Antibody variants against an HMA domain-containing protein

The starting design is an antibody Fv set against the helices and loops of an HMA domain-containing protein. All structures and binding effects here are model predictions, and experiments might show something different.

Target sequence: MEHIEIRIDGMSCGGCVASVTRALQAVDGVKTVSVTLDPPQARVDFDAADTDAAEIERAVEDAGYDVIR

Starting design: VH: EVQLVQSGAEVKKPGASVKVSCKASGYDFASYAMHWVRQAPGQGLEWIGGIIPRVDFTFYRRKFQGRVTMTADTSTSTVYMELSSLRSEDTAVYYCARLSVTRVRPSSYWGQGTLVTVSS VL: DVQVTQSPSSLSASVGDRVTITCRSSQSLPRSGGRNRLSWYLHKPGKAPQLLIYETSSRASGVPDRFSGSGSGTDFTLTISSLQPEDFATYYCQQHNLFGYTFGQGTKVEIK

Predicted complex (target, then binder):
């Protein structure tokens, strides 16, 4: 079980949290997702046997938001 | 081993509903999306939608929106797909599938298929 | 919904032939870090579909190296470099994005 925290640019109110949450929940092997606006980030627990940080960050980008590295 | 075992064949009349089950074993059921795909006679594979059991989140192909409902029972590791307002063109073999497309562990696991026949 | 269209719909070939199947997307597939999320499946009657290629060009575990995939944007190909008796089947391309999956209509590869 691994953990990642992803800083996200472009999240504003009006459903951004829900959109990012759903995108991350859709990644196979993701176990828990917590997305906040203050700070604007996602906290994700995942099974490294089934996914990795790159796939999780890709899901944020596919949802239309920028990952801050 | 990952196994997906589906319920048996169904014969339905137009306008009825059908509910197909898919019992999963051999993996962390709640953490993976379960997809439904059908194949009508002489036709190719057609994706219907999917469900993520952990969060009870469903996503359907637009064509099926309003007619399909997917549910999951984590206590029995079983996904259900219900299709309503059946028509003859809904006659098909219906598959549940776990389609993993991540680069870390790409795989596909399919149920045995369930024939649904809609006849007037 | 994004549509994917295969060409040809069917073909006849002999063992040892090189076979090329194309898949075209109605829209450019979503950009993300890495390769396009375009997969190829083999399907024989009475059996479950088998994943051959994922992420455009990566072979799934246990898939022989005679199978290769390529392409980008809207145009993708599956190549079988030397057709074997077990390769006579129907092949599907499949794309996915965040919440959508689409199969091509299939290409039936038949013995000549």
């Amino acid at each position: 079980m691994e953990h990642i925290e992803i800083r996200i640019d472009g999240m504003s109110c009006g459903g951004c949290v829900a959109s990012v949450t759903r995108a991350l929940q859709a990644v196979d092997g993701v176990k828990t997702v917590s997305v906040t606006l203050d700070p604007p980030q996602a906290r994700v627990d995942f099974d490294a046997a089934d996914t990795d940080a790159a796939e999780i960050e890709r899901a944020v980008e596919d949802a239309g938001y920028d990952v801050i590295r | 081993e990952v196994q997906l075992v589906q319920s048996g064949a169904e014969v339905k009349k137009p306008g009825a509903s059908v509910k197909v089950s898919c019992k999963a074993s051999g993996y962390d059921f709640a953490s993976y999306a379960m997809h439904w795909v059908r194949q009508a006679p002489g036709q190719g594979l057609e994706w219907i939608g999917g469900i993520i059991p952990r969060v009870d989140f469903t996503f359907y192909r637009r064509k099926f929106q309003g007619r399909v409902t997917m549910t999951a029972d984590t206590s029995t590791s079983t996904v259900y797909m219900e299709l309503s307002s059946l028509r003859s063109e809904d006659t098909a073999v219906y598959y549940c599938a776990r389609l993993s497309v991540t680069r870390v562990r790409p795989s596909s696991y399919w149920g045995q298929g369930t024939l649904v026949t809609v006849s007037s | 919904d994004v549509q994917v269209t295969q060409s040809p719909s069917s073909l006849s070939a002999s063992v040892g032939d090189r076979v090329t199947i194309t898949c075209r997307s109605s829209q450019s597939l979503p950009r993300s870090g890495g390769r396009n999320r375009l997969s190829w499946y083999l399907h024989k009657p009475g059996k479950a579909p088998q994943l051959l290629i994922y992420e455009t060009s990566s072979r799934a575990s246990g898939v022989p190296d005679r199978f290769s995939g390529s392409g980008s944007g809207t145009d993708f190909t599956l190549t079988i470099s030397s057709l074997q008796p077990e390769d006579f089947a129907t092949y599907y391309c499949q794309q996915h994005n965040l919440f959508g999956y689409t199969f091509g209509q299939g290409t039936k590869v038949e013995i000549k």

Numbering is sequential along each chain. Binder residues are marked VH or VL, and all others belong to the target. CDR-H1 and CDR-H2 cover the target from R22 to K31, while CDR-H3 meets the acidic loop around D50 and D52. VL faces the helix carrying target E55, R58 and D62, and its CDR-L3 reaches R22, A23 and A26. This design is the first running best, and each mutant is built on and compared with the running best.

1. VH Y32 lies against target D28 and D50 and hydrogen-bonds to D50. What does VH Y32F do? Prediction: The modelled interaction gets stronger, and the mutant becomes the running best. Phenylalanine keeps the packing without the hydrogen bond, so the hydroxyl may not repay the cost of shedding its water.

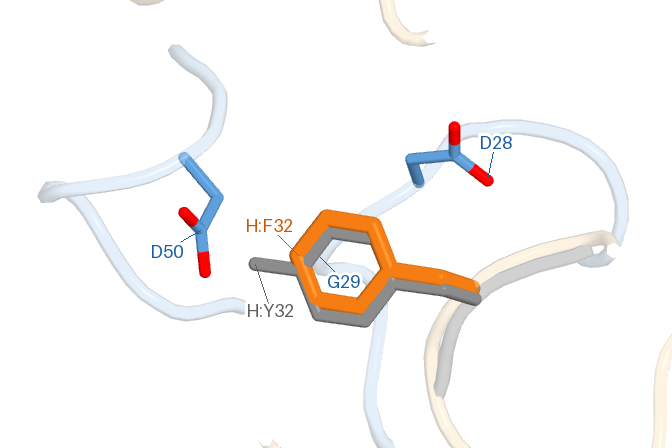
VH Y32F near target D28, G29 and D50, with the old side chain gray, the new one orange and target residues blue. Each close-up shows one of several predicted models, with close polar atoms joined by dashes; the text counts only contacts that most of the models share.

2. How does VH F32H fare, replacing the ring beside target D28 and D50? Prediction: Predicted binding is weaker. Histidine keeps both contacts and hydrogen-bonds to D50, which also gains a salt bridge from VH R98, while VL R37 loses its bridge to target E55. Despite the acidic neighbors, a nonpolar ring seems to suit this spot better.

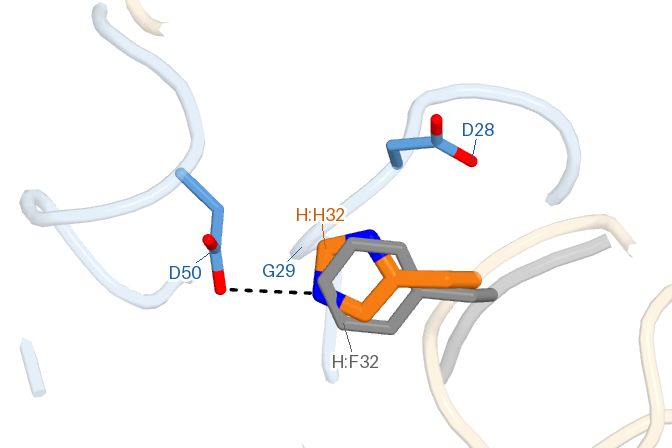
VH F32H near target D28, G29 and D50.

3. VH F57 in CDR-H2 rests on R22. What follows from VH F57I? Prediction: Predicted binding is stronger, and the substitution is kept. Isoleucine lies against Q25 instead, and VH R54 gains hydrogen bonds to Q25 and contact with V30, though VL F99 leaves A26. The smaller side chain may let CDR-H2 settle closer.

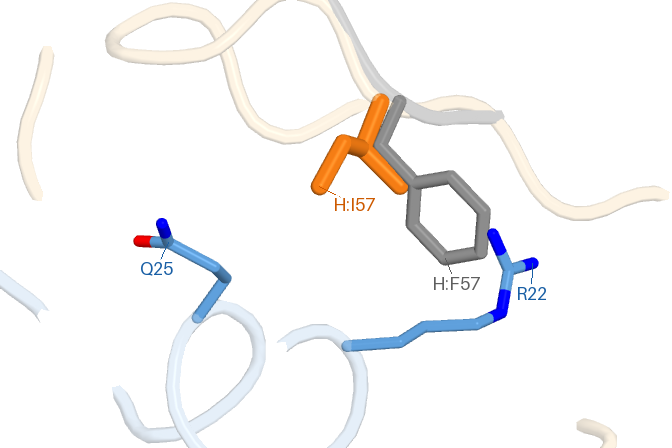
VH F57I with target R22 and Q25.

4. VL E55 forms a salt bridge with R58 but sits near the like charge of target E55. Does VL E55D matter? Prediction: Predicted binding is about the same, so the running best stands. The shorter acid keeps both the attraction and the repulsion.

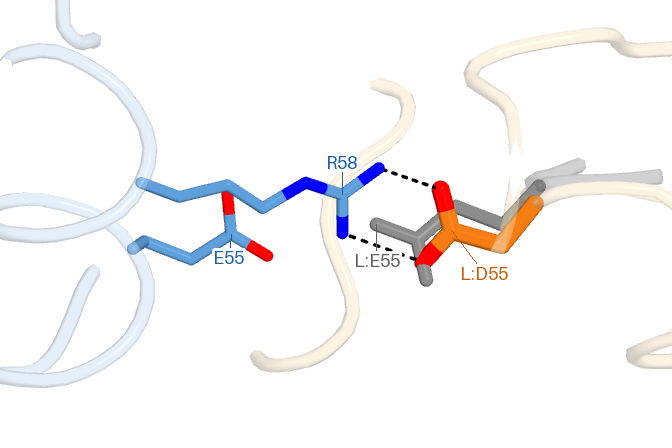
VL E55D with target E55 and R58.

5. VH F32 touches target D28 and D50, and the VH A33 backbone hydrogen-bonds to target D28. What about VH F32M + VH A33L? Prediction: The pair weakens the modelled interaction. Those contacts persist and others appear, but VH R54 loses its hold on the Q25 backbone and V30. The missing ring or the added bulk could be responsible.

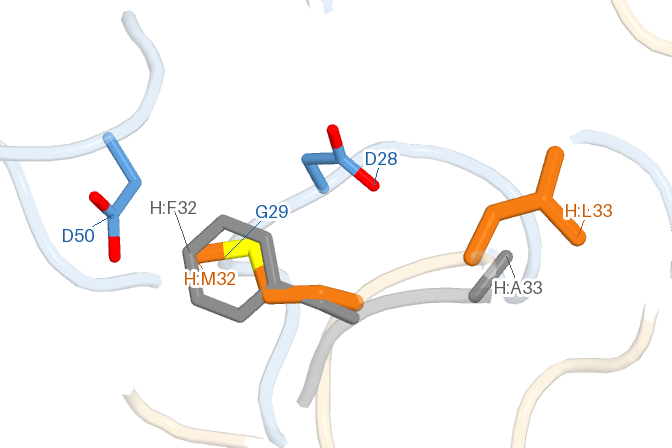
VH F32M + VH A33L near target D28, G29 and D50.

6. VH T102 touches target E55, and VL E55 pairs with R58. What comes of VH T102N + VL E55D? Prediction: The modelled interaction gets stronger, and both substitutions carry forward. Their own contacts are unchanged, but VL S32 gains hydrogen bonds to R58 and D62. Since VL E55D alone is neutral, the gain may come from the asparagine or from the combination.

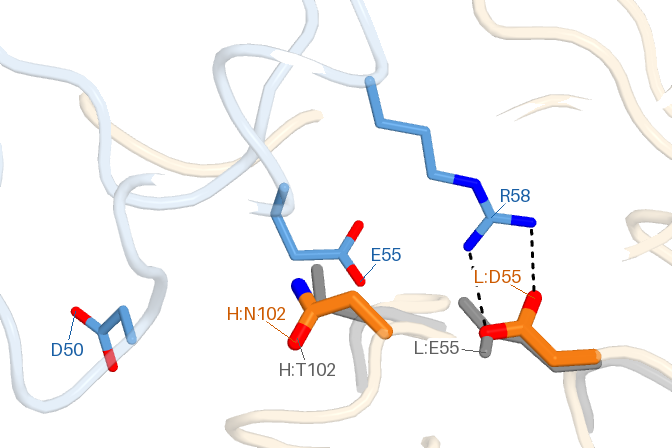
VH T102N + VL E55D with target D50, E55 and R58.

7. VH S107 in CDR-H3 has no lasting contact with the target. What does VH S107R do? Prediction: Predicted binding is stronger, making this the running best. Arginine makes no steady contact either, but VH V104 reaches A49 and VL R35 pairs with target E55. The effect is presumably indirect, through loop shape or longer-range attraction to an acidic surface.

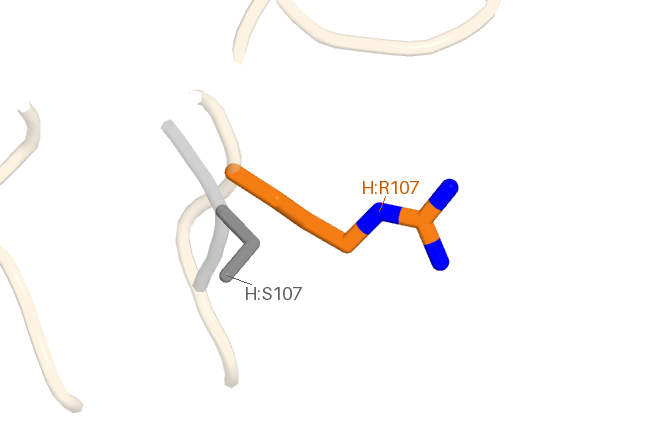
VH S107R, with no target residue close enough to draw.

8. VL L98 lies against A23 and D62. How does VL L98N compare? Prediction: This mutant has weaker predicted binding. Asparagine hydrogen-bonds to the D62 backbone, but the A23 contact goes, and VL F99 leaves R22 and A23. Nonpolar packing by CDR-L3 seems worth more than the new polar contacts.

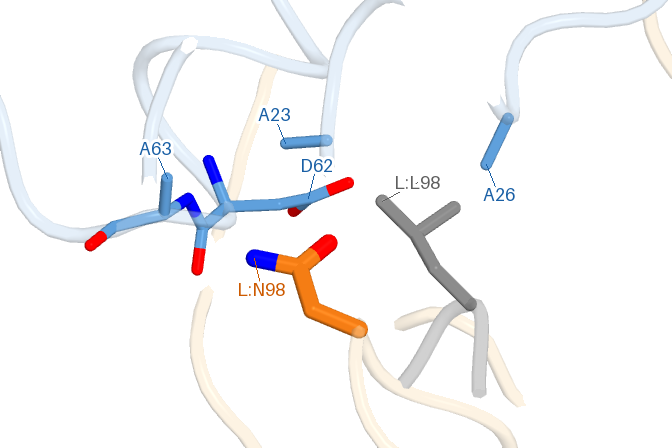
VL L98N with target A23, A26, D62 and A63.

9. VH R54 hydrogen-bonds to the backbone of Q25, V30 and K31, while VL R35 pairs with target E55 near R58. What happens with VH R54L + VL R35W? Prediction: The modelled interaction gets much weaker. Leucine keeps only contact with K31, and tryptophan trades the salt bridge for packing against E61 and D62. Lost hydrogen bonds are a likely cause, though the two effects are not separated.

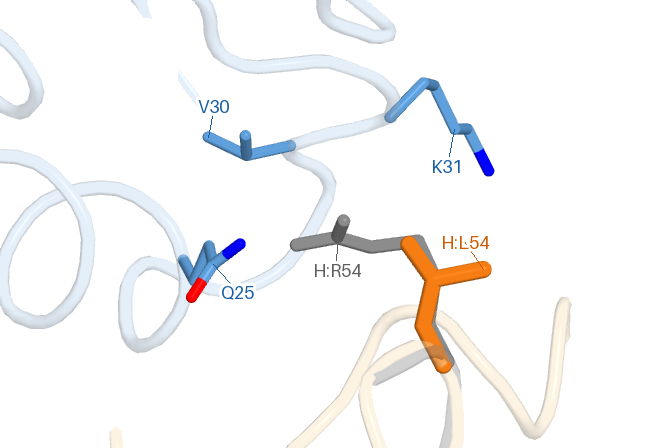
VH R54L with target Q25, V30 and K31.

10. VL D55 pairs with R58, close to target E55. What if VL D55E restores the longer acid? Prediction: Predicted binding is weaker. Glutamate has the same partners, but VL R35 loses its bridge to target E55. Given the neutral swap in mutant 4, the preference for aspartate appears to depend on the surrounding sequence.

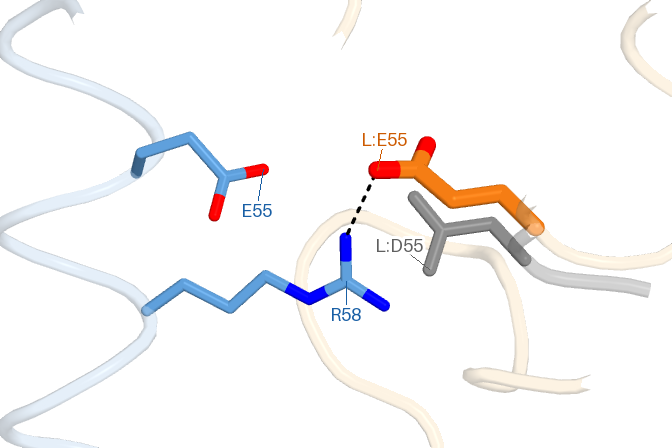
VL D55E with target E55 and R58.

11. What does VH R54Y do, replacing the arginine bonded to Q25, V30 and K31? Prediction: Predicted binding is far weaker. Tyrosine merely rests on Q25, and VH I57 loses its contact there. Arginine's reach and hydrogen-bond donors probably suit the exposed backbone carbonyls in a way that neither tyrosine nor leucine can match.

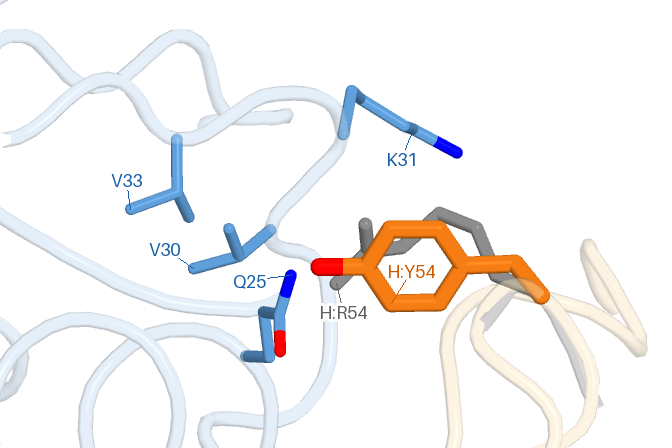
VH R54Y with target Q25, V30, K31 and V33.

12. VL S32 in CDR-L1 hydrogen-bonds to R58 and D62. How does VL S32F fare? Prediction: The modelled interaction weakens. Phenylalanine keeps the backbone bond to R58 and spreads over R58, E61 and D62, but the side-chain bonds vanish. A hydroxyl likely suits this charged patch better than a nonpolar ring.

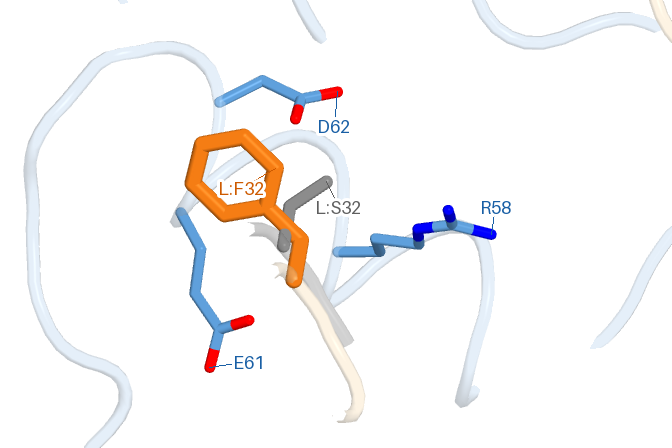
VL S32F with target R58, E61 and D62.

13. VL R37 forms a salt bridge with D62 while lying against the like-charged R58. What is the effect of VL R37N? Prediction: Weaker predicted binding results. Asparagine hydrogen-bonds to both, but the bridge is gone, as are the bonds from VL S32 to those residues. These losses apparently outweigh any relief from repulsion.

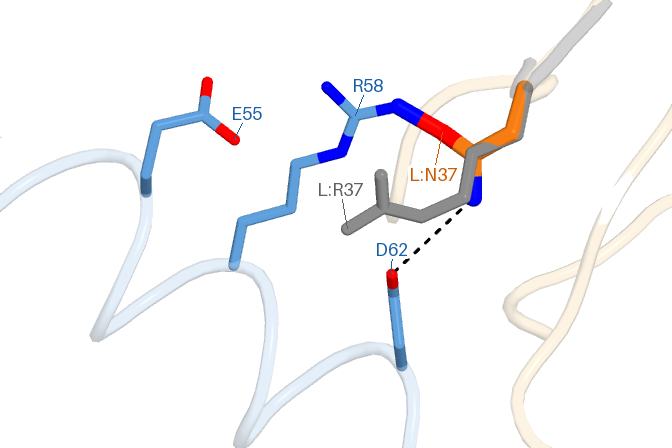
VL R37N with target E55, R58 and D62.

14. VL T56 in CDR-L2 makes no consistent target contact. What does VL T56A do? Prediction: The modelled interaction gets weaker. Alanine also stays clear of the target, while VL S32 loses its bonds to R58 and VL R35 and VL R37 gain contacts. These mixed changes do not clearly explain the result.

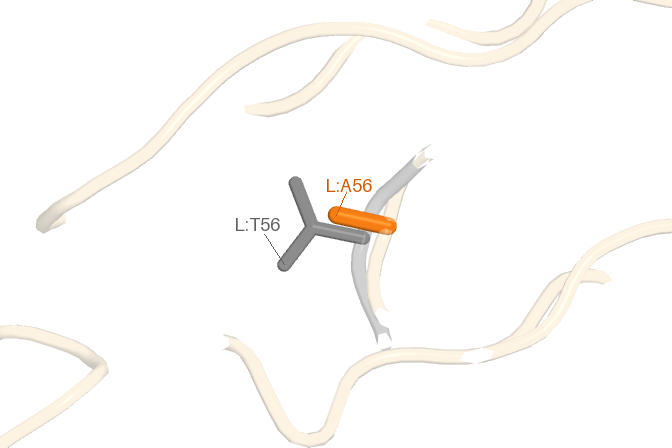
VL T56A, with no target residue close enough to draw.

15. VH V104 fits against the target loop from A49 to D52. What about VH V104H? Prediction: Predicted binding is weaker. Histidine adds a hydrogen bond to D52 but gives up A49, suggesting that a compact nonpolar side chain fits this loop better.

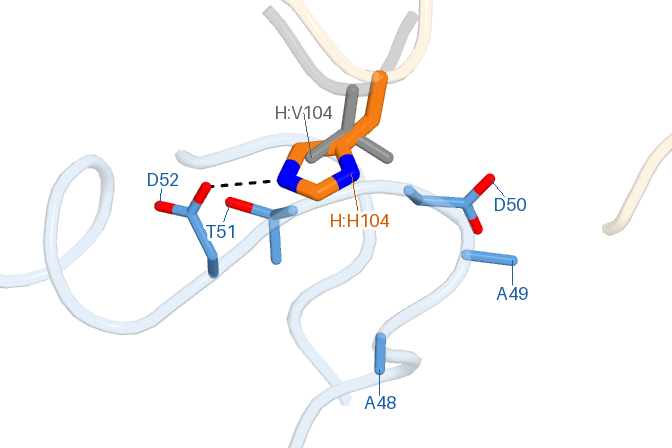
VH V104H beside target residues A48 to D52.

16. VH N102 hydrogen-bonds to the D50 backbone and touches target E55, and VL F99 covers R22, A23 and A26. What follows from VH N102V + VL F99H? Prediction: The modelled interaction is much weaker. The antibody cannot be placed reliably, so its new contacts are unknown. Removing the amide, making the ring polar, or both could be the cause.

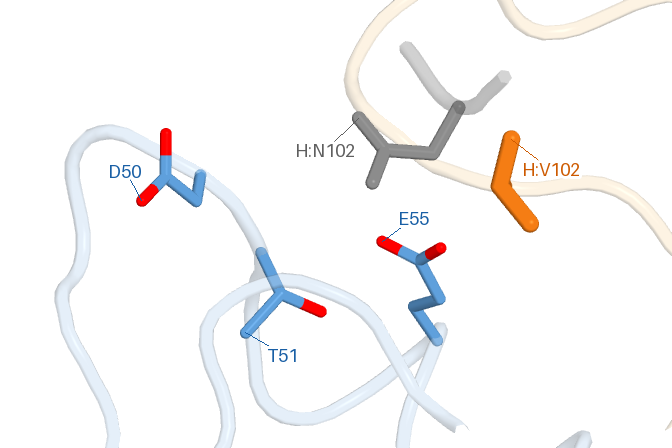
VH N102V with target D50, T51 and E55.

17. VH I52 sits on A26. How does VH I52T compare? Prediction: Predicted binding gets weaker. Threonine only grazes Q25 and A26, and VH S31 loses its packing against G29. The shorter, more polar side chain probably covers the alanine's methyl group poorly.

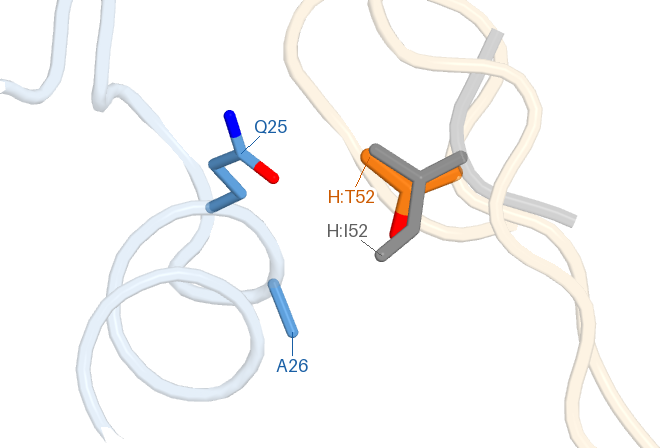
VH I52T with target Q25 and A26.

18. VH R105 forms a salt bridge with D50, as VL D55 does with R58. What happens with VH R105Y + VL D55E? Prediction: Together they make predicted binding far weaker. Tyrosine scarcely reaches A49 and D50, glutamate keeps its bridge to R58, and VL R35 again loses target E55. VL D55E alone costs less, so losing the D50 bridge probably adds to the damage.

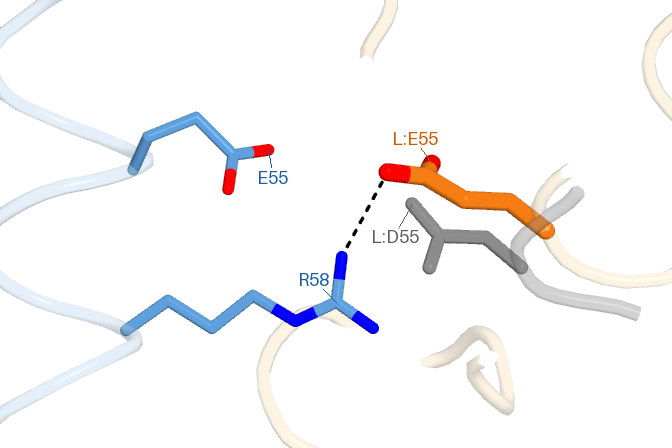
VL D55E with target E55 and R58.

The best design overall is mutant 7, carrying VH Y32F + VH F57I + VH T102N + VH S107R + VL E55D. Its predicted binding is far stronger than that of the start, and its interface is modelled with confidence.

Final design: VH: EVQLVQSGAEVKKPGASVKVSCKASGYDFASFAMHWVRQAPGQGLEWIGGIIPRVDITFYRRKFQGRVTMTADTSTSTVYMELSSLRSEDTAVYYCARLSVNRVRPRSYWGQGTLVTVSS VL: DVQVTQSPSSLSASVGDRVTITCRSSQSLPRSGGRNRLSWYLHKPGKAPQLLIYDTSSRASGVPDRFSGSGSGTDFTLTISSLQPEDFATYYCQQHNLFGYTFGQGTKVEIK

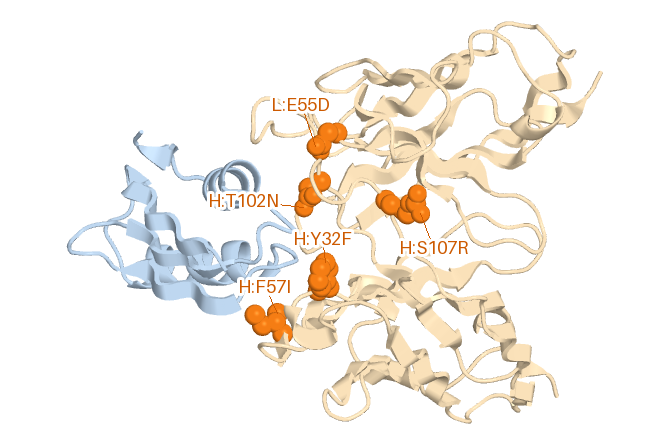
The final complex, with the target pale blue, the binder pale orange and side chains that differ from the start as orange spheres.

Along the target's R22 to K31 stretch, the predictions favor arginine at VH 54 to bond with the backbone, supported by nonpolar packing: phenylalanine at VH 32, isoleucine at VH 52 and VH 57, leucine at VL 98 and possibly phenylalanine at VL 99. In CDR-H3, facing the acidic loop, they favor compact valine at VH 104 and arginine at VH 107, just off the interface. Arginine at VH 105 and asparagine at VH 102 also look useful, though only from paired substitutions. Against the charged helix, they favor serine at VL 32, arginine at VL 37 and, in this sequence context, aspartate at VL 55, with threonine kept at VL 56.

The predictions argue most clearly against replacing VH R54. They also disfavor trading snug nonpolar contacts for polar ones, or putting bulky rings where side chains already form hydrogen bonds or salt bridges.